The starting design was a 93-residue minibinder against the septal ring-binding cell division protein DamX from Micromonosporaceae.

Target sequence: MTQIMGGNPTAAATESHTPLRLLASSCTQGQCPTVYASSPGKVVVQGYIVSAASAGIDVPEGEMLVEIPSHLLIEAFEKMS

Starting binder sequence: MEILILLIRETDNVQDYDVTVNGKPIRIKLRFIRDGGKMRIVATAELEDDDDDDEDDRAEYKLLALAAVLLRLRKNGKLSKNANVIIAFRRKN

The two are predicted to dock like this:
Amino acid sequence: MTQIMGGNPTAAATESHTPLRLLASSCTQGQCPTVYASSPGKVVVQGYIVSAASAGIDVPEGEMLVEIPSHLLIEAFEKMS
Amino acid sequence: MEILILLIRETDNVQDYDVTVNGKPIRIKLRFIRDGGKMRIVATAELEDDDDDDEDDRAEYKLLALAAVLLRLRKNGKLSKNANVIIAFRRKN
């Protein structure tokens, strides 16, 4: 890089460290179900918490249920593959 | 990346799949629920080689396998456009 940009090489760097990369979102405002890539091989899913009773399954200790639109997971998969 | 999908069980509201993602076997179990006319799918994914220390990579493989199954359902006309999926995420204690 022959640029003199010693302190700020990209506009993305000004976003206060973007550890998450958007793969798919159900809206544009950031308060909706969303799938992100984080570090290599890792995925973060933002969705609604669902109780075991409402899903009709036993949820073991240490598990929780998250609900998202199914198309978000497919869209994220297409970007991961 | 190589993903192989085999439907091993199907009832009116349950589908079980054996999926291989880059040689790693993952079992996907789906249960279909109708809630107010909306399809909701309860999905679990179990990586059979789970004594490995790479648990973060295991989560990615589970999601890839589930997404591939959902895509297959969409292509076969079995996934409604507004369907939601409910995914179990295991927290390590």
């Amino acid at each position: 890089m022959t640029q003199i940009m010693g302190g700020n090489p990209t506009a993305a760097a000004t976003e206060s460290h973007t550890p998450l990369r958007l793969l798919a979102s159900s809206c544009t405002q950031g308060q909706c179900p969303t799938v992100y890539a984080s570090s290599p091989g890792k995925v973060v899913v933002q969705g609604y918490i669902v109780s075991a009773a409402s899903a009709g399954i036993d949820v073991p200790e240490g598990e929780m249920l998250v609900e998202i639109p199914s198309h978000l997971l497919i869209e994220a998969f297409e970007k991961m593959s | 990346m190589e993903i192989l999908i085999l439907l091993i069980r199907e009832t009116d509201n349950v589908q079980d799949y054996d999926v291989t993602v880059n040689g790693k076997p993952i079992r996907i179990k789906l249960r279909f629920i109708r809630d107010g006319g909306k399809m909701r799918i309860v999905a679990t994914a179990e990586l059979e080689d789970d004594d490995d220390d790479d648990e973060d990579d295991r989560a990615e493989y589970k999601l890839l396998a589930l997404a591939a199954v959902l895509l297959r359902l969409r292509k076969n006309g079995k996934l409604s456009k507004n369907a939601n999926v409910i995914i179990a995420f295991r927290r390590k204690n």

The structures and binding outcomes described here came from a predictive model, not from experiment.

The binder's fifth strand paired with the target strand around Met64 to Ile68 through backbone hydrogen bonds. Its first helix laid Leu66, Ala67, Leu70 and Leu71 across a hydrophobic patch formed by target Leu73, Ile74 and Phe77. Salt bridges joined binder Arg40 to target Glu67 and binder Asp56 to target Lys42. Each trial mutated the current lead, initially this design, and was compared with it.

## Trial 1: position 85

Valine 85, a fifth-strand residue that touched target Ser70 and shared a backbone hydrogen bond with Ile68, was mutated to isoleucine. Predicted binding was about the same, and the mutation was dropped. The longer side chain reached target Ile68, but contacts lost by binder Leu71 and Leu79 may have offset this.

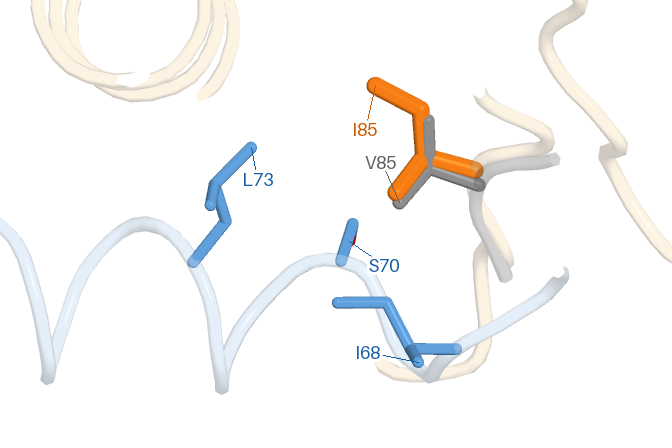
Valine 85 to isoleucine, with the old side chain gray, the new one orange, and target Ile68, Ser70 and Leu73 blue. Throughout, dashed lines are the polar contacts of just the one model drawn; a bond that most other predictions lack is treated as absent in the text.

## Trial 2: position 87

Isoleucine 87, paired with target Val66 and resting against Ile68, was changed to methionine. By the model, binding was about as likely, so the current lead stood. Methionine made the same contacts, apparently an even hydrophobic exchange.

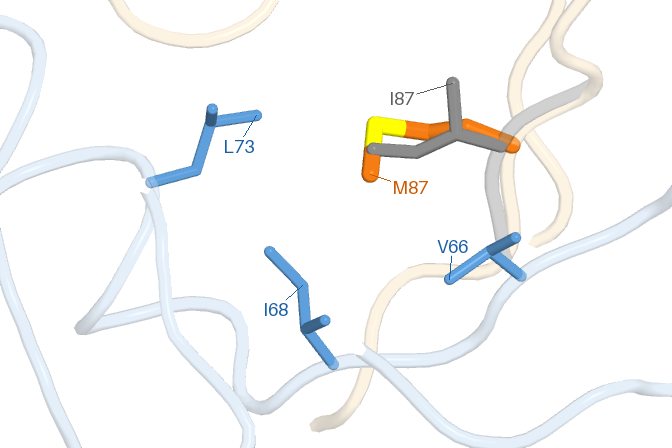
Isoleucine 87 to methionine, beside target Val66, Ile68 and Leu73.

## Trial 3: positions 70, 83 and 88

This trial combined leucine 70 to aspartate, alanine 83 to leucine and alanine 88 to serine. Leu70 had covered target Leu73 and Ile74, Ala83 had hydrogen-bonded to target Ser70, and Ala88 had grazed the target strand. The set was predicted to impair binding severely and was discarded. No reliable binding arrangement emerged. Burying a charge against the hydrophobic patch was a plausible cause, though not isolated.

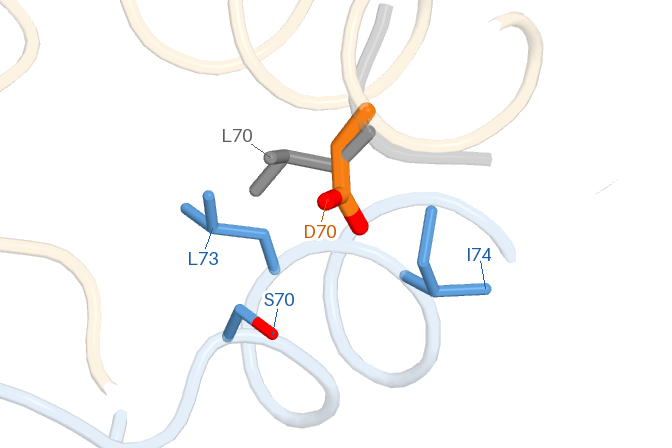
Leucine 70 to aspartate, with target Ser70, Leu73 and Ile74.

## Trial 4: positions 67, 70 and 87

Alanine 67 was mutated to asparagine, leucine 70 to lysine and isoleucine 87 to valine. The first two had together covered target Leu73, Ile74 and Phe77, and the third had touched Ile68. The variant was far less likely to bind, by the model, and was rejected. It could not be placed with confidence, perhaps because polar groups would have to shed water against a nonpolar surface.

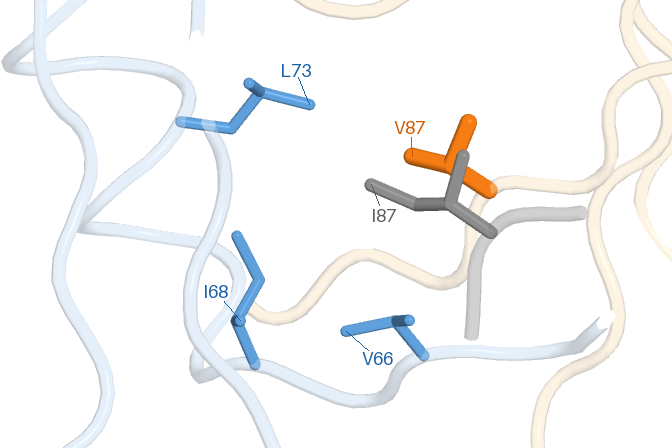
Isoleucine 87 to valine, overlaid on the earlier design's pose, with target Val66, Ile68 and Leu73.

## Trial 5: position 91

Arginine 91, a loop residue against target Gly62 and Met64, was changed to isoleucine. Predicted binding held level, and arginine stayed. Isoleucine added contact with target Glu63 and kept the backbone hydrogen bond to Gly62, suggesting that the positive charge was dispensable.

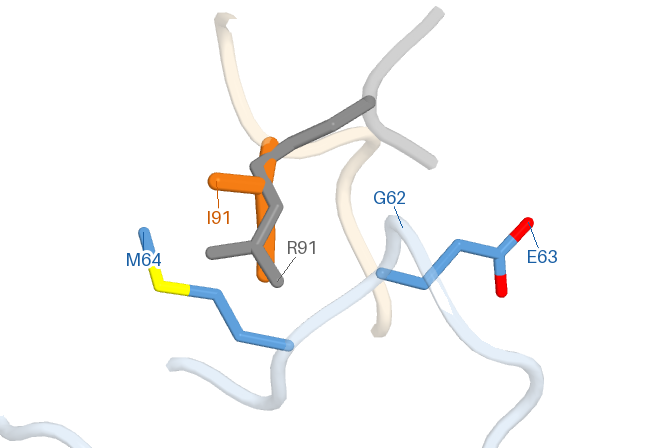
Arginine 91 to isoleucine, near target Gly62, Glu63 and Met64.

## Trial 6: position 89

Phenylalanine 89, lying against target Val45 and Val66, was mutated to valine. This was predicted to improve binding and gave a new current lead. Valine kept both contacts and added packing against target Met64, while binder Ile87 reached target Val45. A smaller, beta-branched residue may have let the paired strands fit more closely.

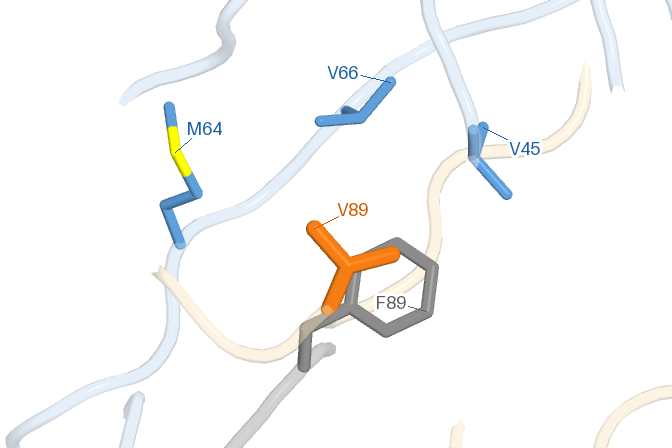
Phenylalanine 89 to valine, among target Val45, Met64 and Val66.

## Trial 7: positions 60, 85 and 91

The mutations were glutamate 60 to methionine, valine 85 to isoleucine and arginine 91 to isoleucine. On the target, the glutamate had touched Gly41, the valine Ile68, Ser70 and Leu73, and the arginine Gly62 and Met64. The variant was more likely to bind, by the model, and all three were carried forward.

From the helix, Met60 additionally reached target Lys42 and Met80, while Ile91 lay along target Gly62 to Met64. Each isoleucine had been neutral alone in the starting design, which hinted at methionine's nonpolar reach, but a joint effect remained possible.

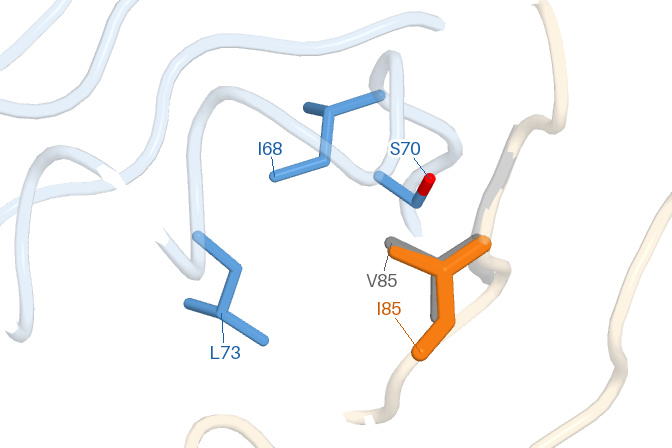
Valine 85 to isoleucine, beside target Ile68, Ser70 and Leu73.

## Trial 8: position 90

Arginine 90, which only brushed target Gly62 and Glu63, was changed to tryptophan. The mutation was predicted to impair binding and was dropped. The ring met target Glu63, and binder Arg74 lost a salt bridge to target Glu78. That loss or the added bulk may have been responsible.

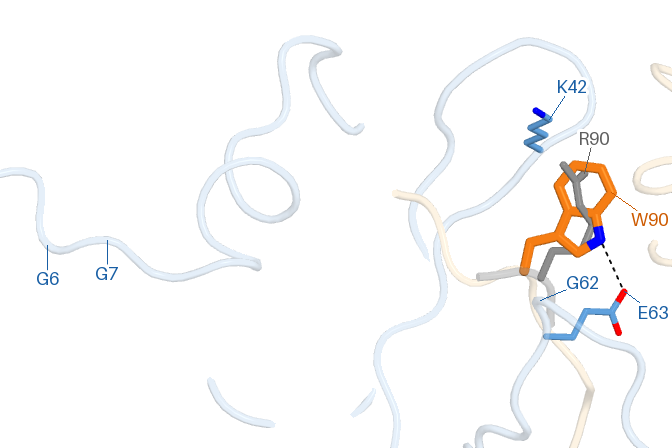
Arginine 90 to tryptophan, with target Gly6, Gly7, Lys42, Gly62 and Glu63.

## Trial 9: positions 70, 86 and 90

Leucine 70 was mutated to isoleucine, isoleucine 86 to leucine and the peripheral arginine 90 to asparagine. Leu70 had contacted target Leu73 and Ile74, and Ile86 target Val50, Leu65 and Glu67. By the model, binding became much less likely, and the set was rejected. Ile70 lost target Leu73, and Leu86 lost target Leu65. Beta-branching, which suits strands, had been added to the helix and removed from the strand, possibly unsettling both.

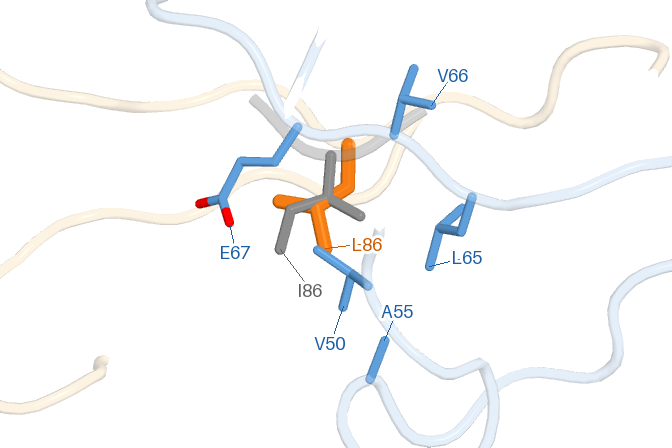
Isoleucine 86 to leucine, with target Val50, Ala55, Leu65, Val66 and Glu67.

## Trial 10: positions 22, 87 and 90

This trial joined asparagine 22 to aspartate with isoleucine 87 to phenylalanine and arginine 90 to proline. Only Ile87 had made firm contact, with target Val66. Predicted binding was essentially unchanged, and none was kept. Phe87 spanned target Val45, Val66, Ile68 and Leu73, but proline in the strand may have cancelled any benefit.

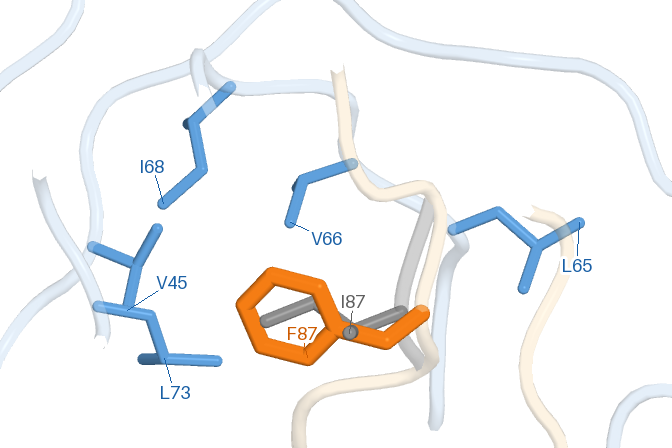
Isoleucine 87 to phenylalanine, among target Val45, Leu65, Val66, Ile68 and Leu73.

## Trial 11: positions 63, 66 and 87

Leucine 63 was changed to phenylalanine, leucine 66 to lysine and isoleucine 87 to phenylalanine. On the target, the first had skimmed Val43 and Leu73, the second had touched Leu73, and the third Val66. The combination was predicted to improve binding and became the current lead.

Phe63 engaged target Val43, Leu73 and Met80, Phe87 again bridged the target's strands and helix, and Lys66 made little contact. The two rings probably filled hydrophobic space around target Leu73, although their separate contributions were unresolved.

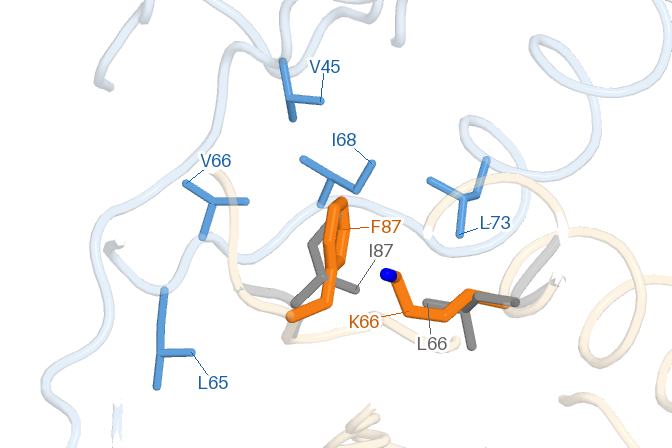
Isoleucine 87 to phenylalanine and leucine 66 to lysine, with target Val45, Leu65, Val66, Ile68 and Leu73.

## Trial 12: position 3

Isoleucine 3, on the first strand against target Phe77, was mutated to threonine. Binding was about as likely, by the model, and isoleucine remained. Threonine still touched the ring, so a smaller, more polar residue seemed sufficient.

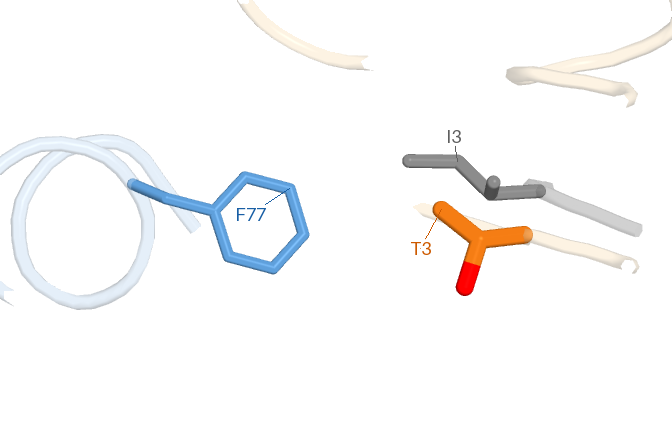
Isoleucine 3 to threonine, beside target Phe77.

## Trial 13: positions 70, 87 and 93

The mutations were leucine 70 to phenylalanine, phenylalanine 87 to isoleucine and asparagine 93 to histidine. Leu70 had touched target Ser70, Leu73 and Ile74, and Phe87 target Val45, Val66, Ile68 and Leu73; Asn93 had no lasting partner. The set was predicted to impair binding and was discarded. Ile87 retained only its backbone hydrogen bond, and Phe70 lost target Ser70. Reduced packing at position 87 was a likely cause, though the ring at 70 may also have fitted poorly.

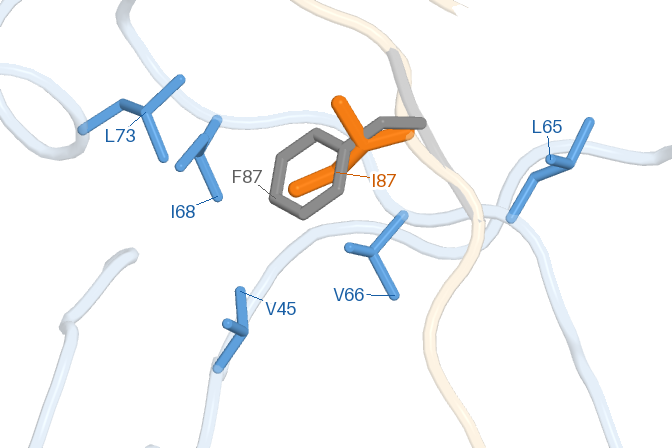
Phenylalanine 87 to isoleucine, with target Val45, Leu65, Val66, Ile68 and Leu73.

## Trial 14: position 70

Leucine 70, against target Ser70, Leu73 and Ile74, was changed to methionine. Predicted binding stayed similar, and leucine was retained. Methionine held only Ile74 of those partners, suggesting that the other contacts were not essential.

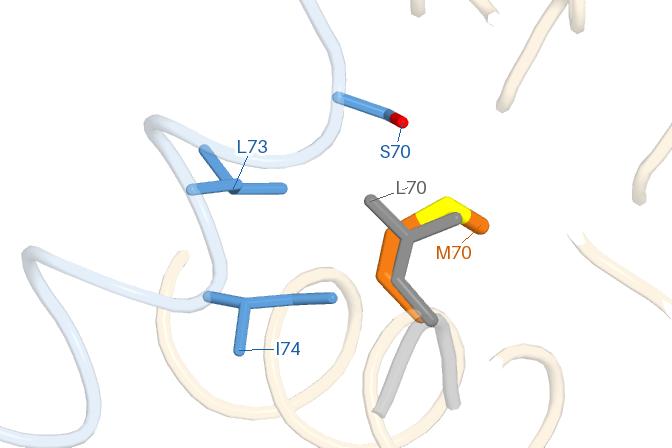
Leucine 70 to methionine, near target Ser70, Leu73 and Ile74.

## Trial 15: position 71

Leucine 71, a helix residue on target Ile74 and Phe77, was mutated to phenylalanine. The model showed no clear change in binding, and the current lead stood. The ring also reached target Glu78, but that charged neighbor probably offered little hydrophobic gain.

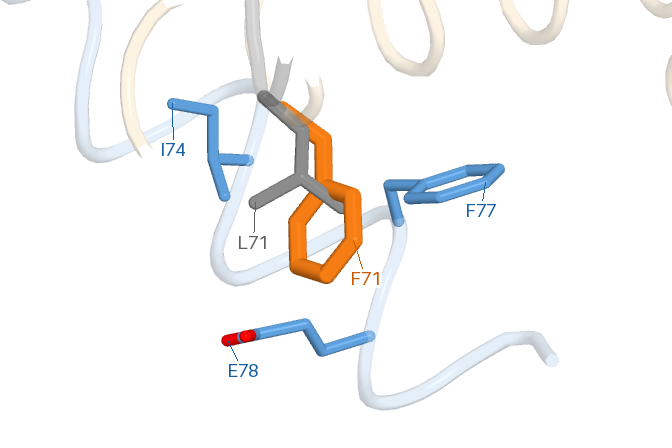
Leucine 71 to phenylalanine, with target Ile74, Phe77 and Glu78.

## Trial 16: position 47

Leucine 47, a fourth-strand residue without consistent target contact, was changed to alanine. Predicted binding was about the same, and the mutation was dropped. Alanine likewise lay outside the interface, which probably explained the result.

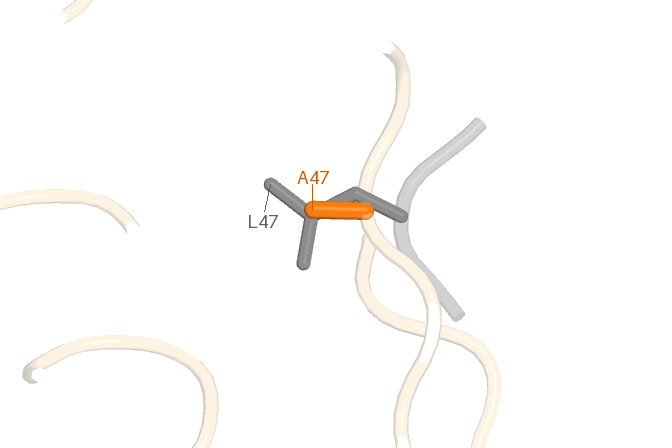
Leucine 47 to alanine, with no target residue near enough to draw.

## Trial 17: position 88

Alanine 88, which grazed target Glu63, Met64 and Leu65, was mutated to threonine. The variant was about as likely to bind, by the model, and was not kept. Threonine contacted target Val59 and Leu65 and hydrogen-bonded to Glu63; these additions did not explain the neutral outcome.

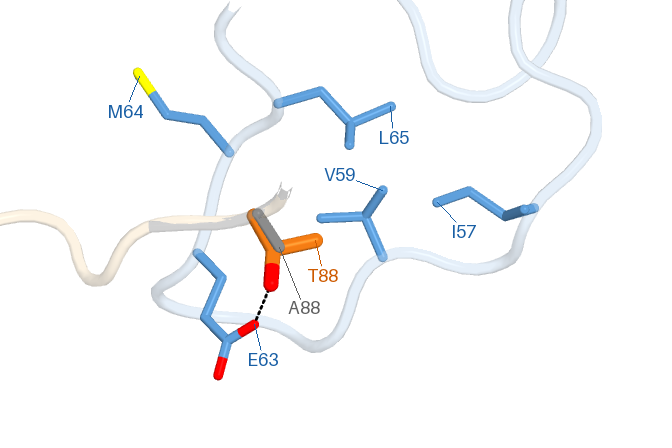
Alanine 88 to threonine, with target Ile57, Val59, Glu63, Met64 and Leu65.

## The final design

The best design came from trial 11 and was far more likely to bind than the start, by the model. It carried the new residues Met60, Phe63, Lys66, Ile85, Phe87, Val89 and Ile91.

Final binder sequence: MEILILLIRETDNVQDYDVTVNGKPIRIKLRFIRDGGKMRIVATAELEDDDDDDEDDRAMYKFLAKAAVLLRLRKNGKLSKNANIIFAVRIKN

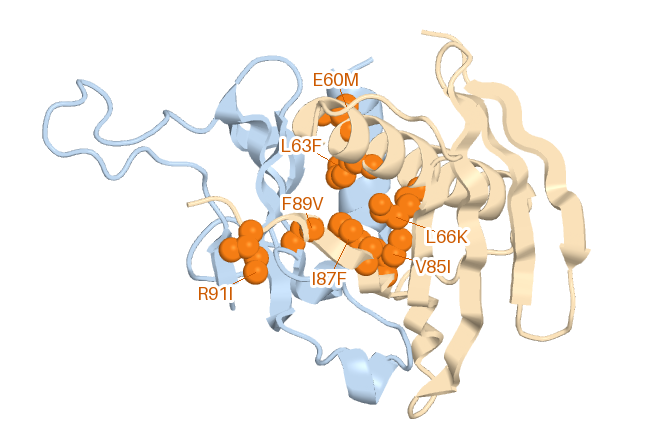
The final complex, with the target pale blue, the binder pale orange and side chains that differ from the start as orange spheres.

The predictions favored a binder that paired its backbone with the DamX strand through positions 85, 87 and 89 and covered target Leu73, Ile74 and Phe77 with a nonpolar helix face. The clearest single preference was valine over phenylalanine at binder position 89. Phenylalanines at 63 and 87 and methionine at 60 were favored within combinations, while position 70 accepted leucine or methionine. Extra contacts at 71, 88 or 91 brought no predicted gain alone.

The predictions disfavored tryptophan at binder position 90. On evidence from combined mutations only, they also argued against polar or charged residues at 67 and 70, against exchanging leucine and isoleucine at 70 and 86, and against giving up the aromatic ring at 87.